Q: The target is a MIP18 family-like domain-containing protein from Chloroflexota.

Target sequence: MNTRDVEQKLRHVIDPELGIDIVSLGLVYGIEVEGEDVHIAMTTTSPQCPMGEALVGMVESVLEYGERDGTTSVEVVFDPPWDVRMADMAALRQLGLVPR

Starting minibinder: GPEEEEEKKLEEILEKIKEAIKNDDDEALIELVKELKKLKLPPFSYHELEVDGDKYFLLIMVREGFIIVNINSILTGKLKRFVVQ

Predicted structure:
């Protein structure tokens, strides 16, 4: 599994507040693949988000599904703090934050 | 006790949700979300549902006067979102 494969799987993790995948929202700060091991650096929409543990669990489930050799580790970081403008253009349009 | 009865009702609704997902029955899902709204749920809860070799994330968000339920597939990323007042 390479970085692109990991990113595609992470697009299946939907932020429950916004209804948009965590990759399109810019919540994934880093993907590192070393052999069979995968390391994710990600954030949440706020440090007090009660859904942070659920998002981590969803990332773990998505990457571990289907009998994979190797480990998954997820680090939740808050520096830099997430801002909705980190979302890609399609997500920003869906959120109503950019004109047409 | 009353908390056990609420948990049993939740478990029954979750099993029906799994069947509705299996049948791709959105009308049944809407009715089941209305049943979830009647329960005394926390502001947020998260469940993983196994259906026919796929896993679904079920997220329940309670707001003032309405409930949001997200159901999304691990394998496809398909999201069904229900907002019920």
């Amino acid at each position: 599994m390479n970085t692109r494969d990991v990113e595609q799987k992470l697009r299946h993790v939907i932020d429950p507040e916004l209804g948009i995948d965590i990759v399109s929202l810019g919540l994934v700060y880093g993907i590192e693949v070393e052999g069979e091991d995968v390391h994710i650096a990600m954030t949440t929409t706020s440090p007090q988000c009660p859904m942070g543990e659920a998002l981590v669990g969803m990332v773990e489930s998505v990457l571990e599904y289907g009998e994979r050799d190797g480990t998954t580790s997820v680090e939740v970081v808050f520096d830099p703090p997430w801002d909705v403008r980190m979302a890609d253009m399609a997500a920003l349009r869906q959120l109503g934050l950019v004109p047409r | 006790g009353p908390e056990e009865e609420e948990e049993k009702k939740l478990e029954e609704i979750l099993e029906k949700i799994k069947e509705a997902i299996k049948n791709d029955d959105d009308e049944a899902l809407i009715e089941l979300v209305k049943e979830l709204k009647k329960l005394k749920l926390p502001p947020f809860s998260y469940h993983e549902l196994e259906v026919d070799g796929d896993k679904y994330f079920l997220l329940i968000m309670v707001r003032e006067g309405f409930i949001i339920v997200n159901i999304n597939s691990i394998l496809t990323g398909k999201l069904k979102r229900f907002v019920v007042q």

A: Every structure and outcome here is computed, and none rests on a binding measurement.

Q: What does E48D do? The binder's Glu48, on strand 1, hydrogen-bonds to the target's Ser61.

A: The modelled interaction gets much weaker, with no reliable placement of the binder. Aspartate keeps the charge but is one carbon shorter, so it may not reach the serine.

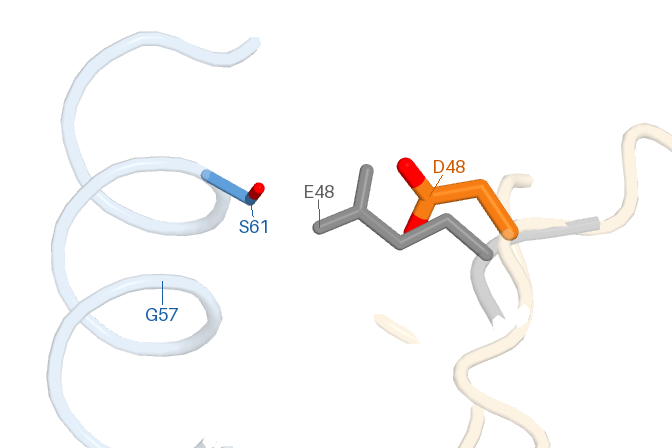
E48D beside target Gly57 and Ser61, with the old side chain gray, the new one orange and target residues blue. Here and below, any dashes link polar atoms that lie close in one sampled model; some don't hold up in repeat predictions, and the text doesn't count them.

Q: And N72Q/I74P? On strand 3, Asn72 hydrogen-bonds to the backbone of target His12 and touches Ile14. The loop residue Ile74 bonds to His12 through its own backbone and rests against target Ser61, Val62 and Tyr65.

A: This mutant comes out behind. Gln72 bonds to the target's Ile14 backbone instead, and both new residues touch Met58. Pro74 keeps the His12 bond but loses isoleucine's packing, a plausible cost. The binder's Glu48 and Gly53 also lose hydrogen bonds.

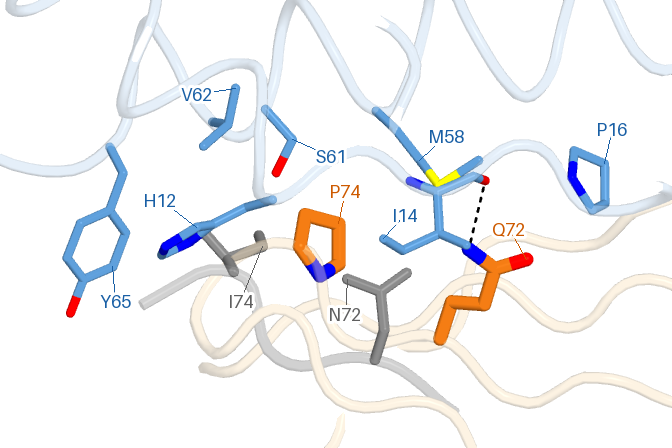
N72Q/I74P with target His12, Ile14, Pro16, Met58, Ser61, Val62 and Tyr65.

Q: What about F57L/S73Y? Phe57, on strand 2, lies against the target's helical Met58, Ser61 and Val62, while Ser73 grazes its His12.

A: The calculation strongly disfavors it and gives no trustworthy complex. Leucine may cover the helix poorly, or tyrosine may be too bulky.

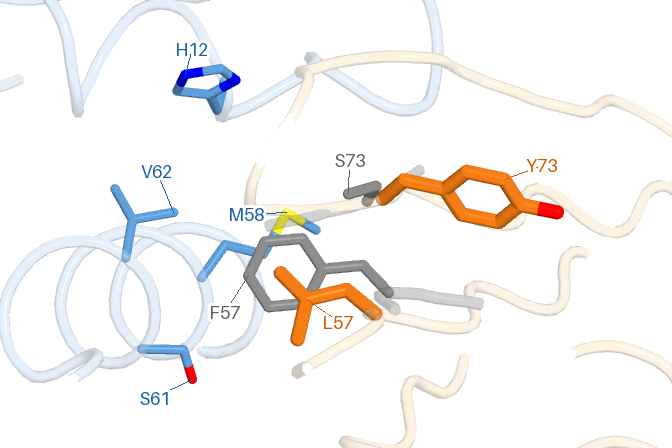
F57L/S73Y with target His12, Met58, Ser61 and Val62.

Q: F44L/I74Q changes Ile74 along with Phe44, a strand 1 residue touching target Met51 and Ala54. How does it fare?

A: It falls far behind in the prediction, and its docking is uncertain. Losing a ring and putting a polar amide against valine and tyrosine could each cost hydrophobic contact.

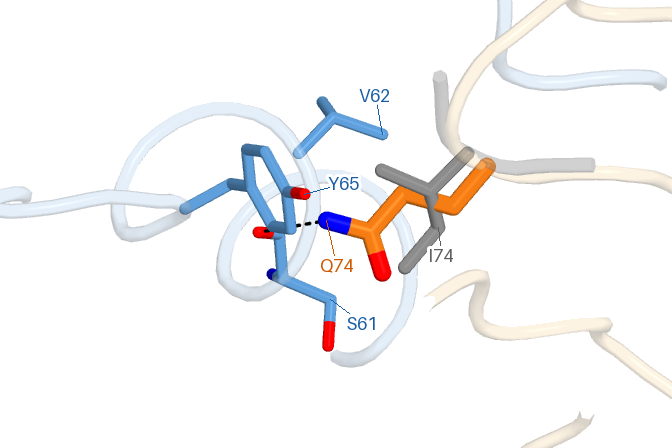
I74Q with target Ser61, Val62 and Tyr65.

Q: Leu79, on strand 4, sits against the target's loop at Ile14 and Gly19. What happens with L79F?

A: The prediction is essentially level, so the baseline stays. The ring touches the same two residues, and the binder's Phe44 picks up target Pro50.

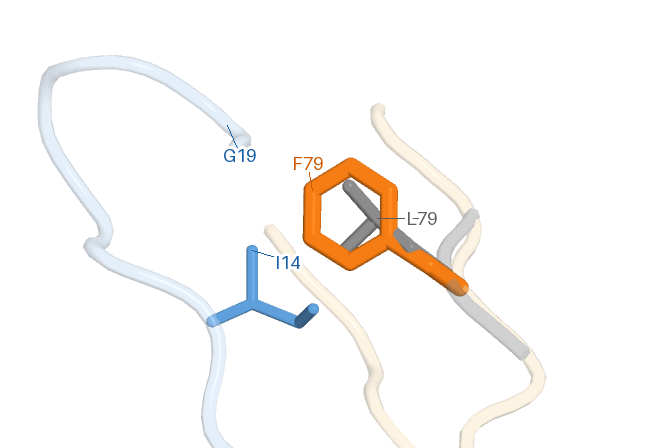
L79F with target Ile14 and Gly19.

Q: How about F57H/L79M, changing both the helix contact and that loop contact?

A: The modelled interaction weakens, with no dependable binding arrangement. Histidine is smaller and more polar than phenylalanine, and methionine is more flexible than leucine; either could loosen the fit.

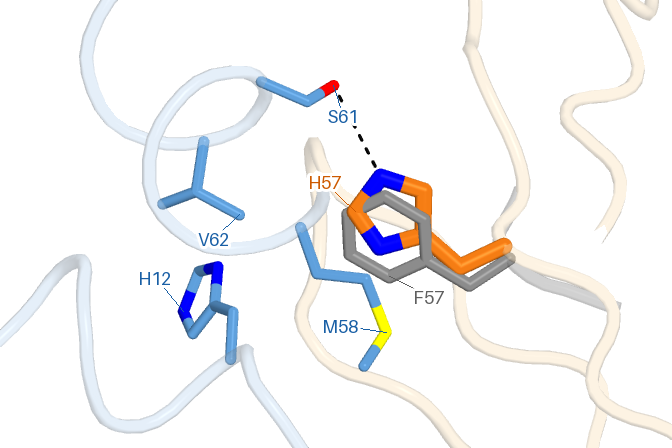
F57H with target His12, Met58, Ser61 and Val62.

Q: I74A/T76I pairs a swap at Ile74 with one at Thr76, a loop residue that only brushes target His12. The result?

A: It is heavily disfavored, and the binder's position is unresolved. Alanine probably cannot fill isoleucine's space, though T76I may contribute.

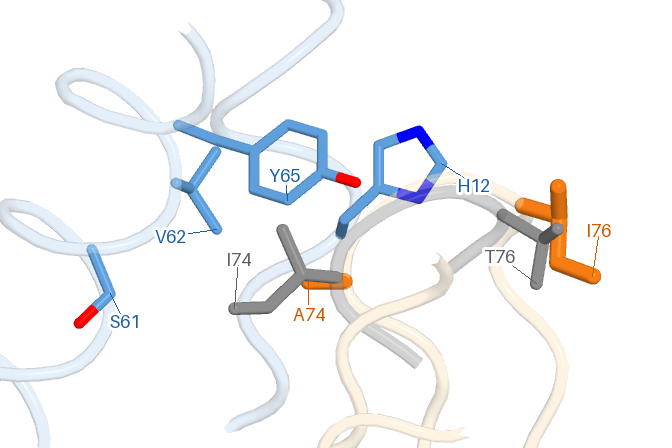
I74A/T76I with target His12, Ser61, Val62 and Tyr65.

Q: And F44Y/I74L, at the binder's contacts with target Met51 and Ala54, and with Ser61, Val62 and Tyr65?

A: That comes out behind, without a convincing complex. Both swaps are conservative, so an added hydroxyl or shifted branching may be enough to disturb the fit.

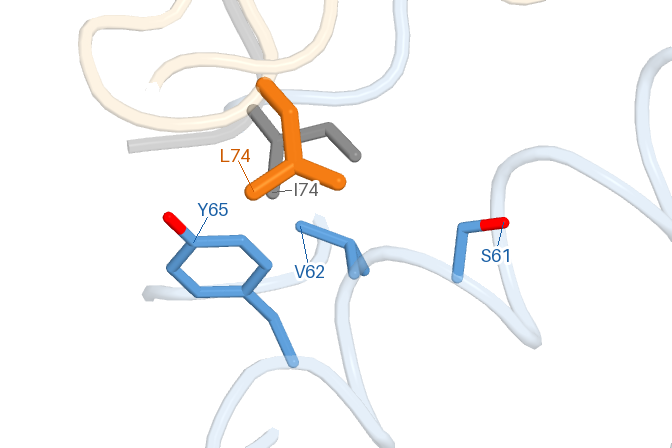
I74L with target Ser61, Val62 and Tyr65.

Q: What does F57W do where Phe57 meets the target helix?

A: The calculation shows no real preference, and the baseline is kept. Tryptophan retains target Met58, Ser61 and Val62 and adds Val13, while the binder's Asn72 gains a bond to the target's Ile14 backbone. A larger ring seems tolerated.

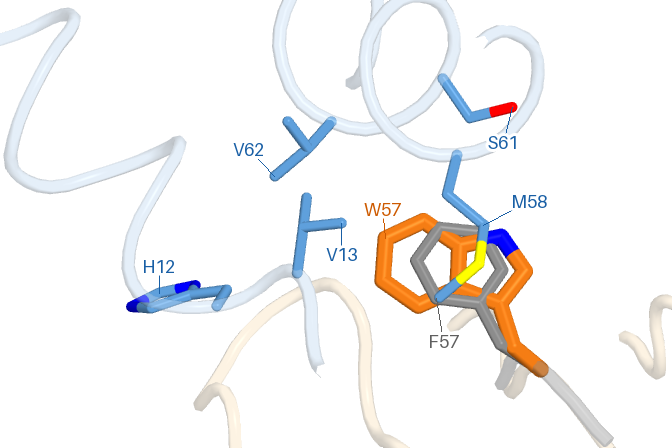
F57W with target His12, Val13, Met58, Ser61 and Val62.

Q: What about E48M, at the hydrogen bond to target Ser61?

A: The predicted interaction is far weaker, with no credible placement. Methionine has length but no carboxylate. Taken with E48D, this suggests the starting design needs both reach and polarity here.

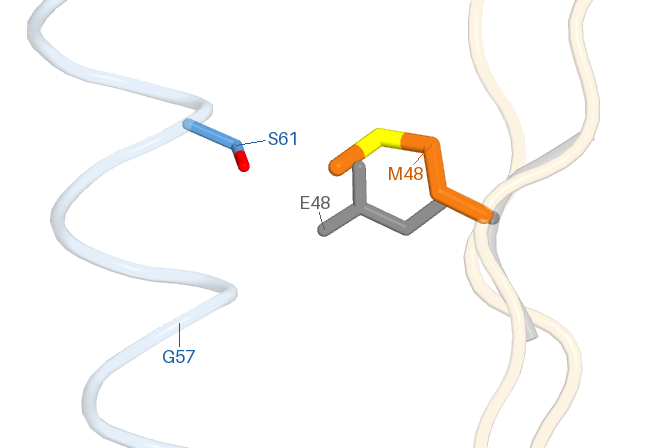
E48M with target Gly57 and Ser61.

Q: Leu59, on strand 2, touches target Pro16 and Met58. How does L59F do?

A: It comes out ahead and becomes the baseline. Phe59 keeps both contacts and adds target Ala54, probably filling the space between loop and helix better. The binder's Phe44 gains target Pro50, Phe57 trades Val62 for Gly57, and Asn72 bonds to the Ile14 backbone. Binder Tyr46 loses target Met58, and Glu48 loses its Ser61 bond, which is evidently dispensable in this mutant.

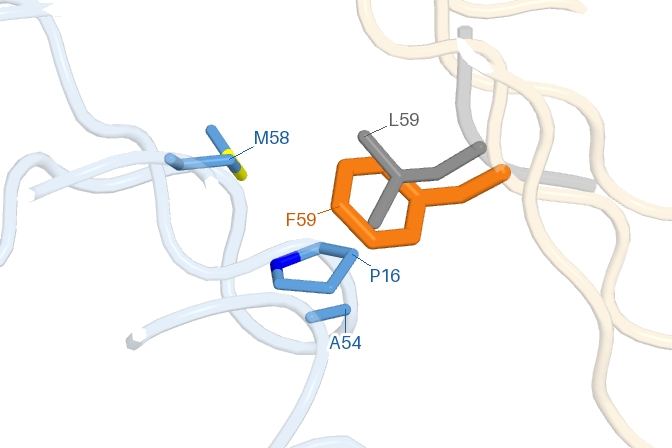
L59F with target Pro16, Ala54 and Met58.

Q: On that baseline, what does S73R do? Ser73, on strand 3, hardly reaches target His12.

A: The mutant drops far behind, and the complex becomes uncertain. The contacts don't explain why, although the position may have little room for a long side chain.

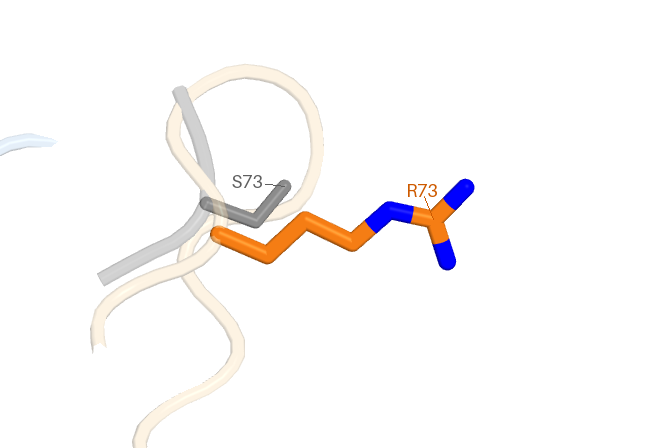
S73R, with no target residue near enough to draw.

Q: Arg63, on strand 2, forms a salt bridge with target Glu17. What about R63I?

A: It is disfavored by the calculation. Ile63 makes no lasting target contact, and the binder's Phe57 loses target Gly57. Removing the charge pair is the likely cost.

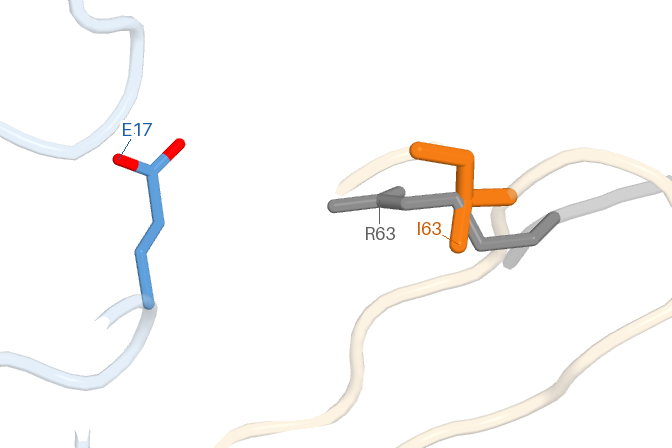
R63I with target Glu17.

Q: In this baseline, Leu79 touches only target Ile14. What does L79F do now?

A: The modelled interaction gets stronger, and the swap is carried forward. Phe79 spans target Ile14 and Gly19, and the binder's Arg81 bonds to the backbone of target Glu17. The same swap was neutral before L59F, so the ring may help by restoring a Gly19 contact that leucine no longer makes.

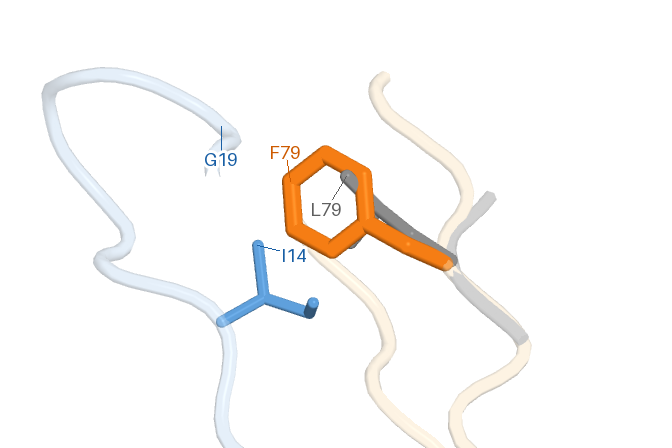
L79F with target Ile14 and Gly19.

Q: And A28K/N70T? Ala28, in helix 2, has no regular target contact, while Asn70, on strand 3, hydrogen-bonds to the backbone of target Pro16.

A: The pair is favored and joins the baseline. Thr70 packs against Pro16 in place of the bond, and Lys28 makes no stable contact. The binder's Asn72 gains target Met58 and Phe79 gains Pro16, while binder Met61 loses target Met51. Threonine suits strands and its methyl could suit the proline ring, but neither swap is tested alone.

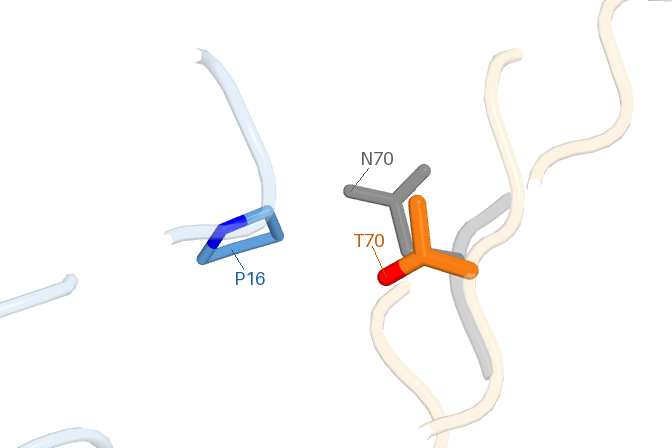
N70T with target Pro16.

Q: What about M61I/F79M? Met61, on strand 2, touches target Pro16, and Phe79 covers Ile14, Pro16 and Gly19.

A: It comes out far behind. Ile61 keeps target Pro16 and adds Glu17, and Thr70 gains a bond to the Pro16 backbone, but Met79 loses Pro16. The binder's Phe57 also loses target Ser61, and Ile74 loses Tyr65. Looser packing is a plausible cause, and either swap could be responsible.

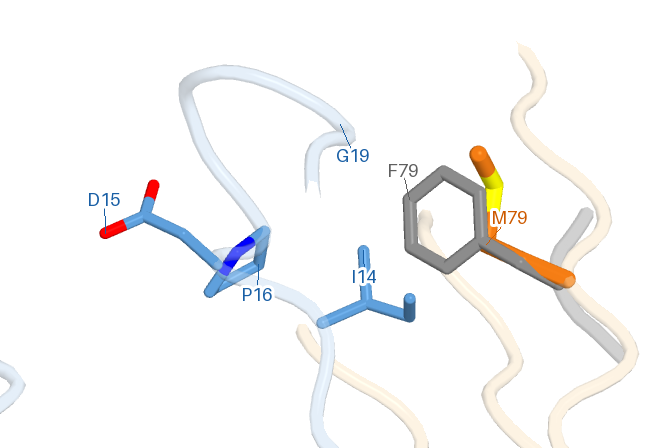
F79M with target Ile14, Asp15, Pro16 and Gly19.

Q: Which design is best overall?

A: The one carrying A28K/L59F/N70T/L79F, which is far ahead of the start in the prediction and has a confidently modelled interface.

Final sequence: GPEEEEEKKLEEILEKIKEAIKNDDDEKLIELVKELKKLKLPPFSYHELEVDGDKYFLFIMVREGFIIVTINSILTGKFKRFVVQ

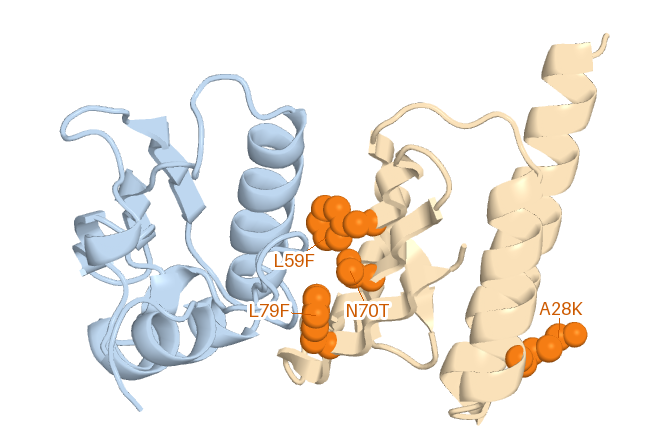
The final complex, with the target pale blue, the binder pale orange and the changed side chains as orange spheres.

Q: What does this target want from a binder?

A: The predictions favor broad hydrophobic coverage of its His12 to Gly19 loop and the neighboring helix. On the binder, that means phenylalanine at 59, bridging target Pro16, Ala54 and Met58, and with it phenylalanine at 79 over the loop. Position 57 takes phenylalanine or, in the starting design, tryptophan. Phe44 and Ile74 appear worth keeping, though they are only ever changed alongside other swaps, and Met61 and Thr70 pack around target Pro16.

Polar contacts complete the fit: binder Arg63 pairs with target Glu17, while Asn72 and Arg81 bond to the target loop's backbone. The calculation disfavors removing the charge at 63, putting arginine at 73 and, in the starting design, replacing Glu48 with aspartate or methionine. It also disfavors every tested pair of swaps that removes Ile74 or shrinks the ring at 57.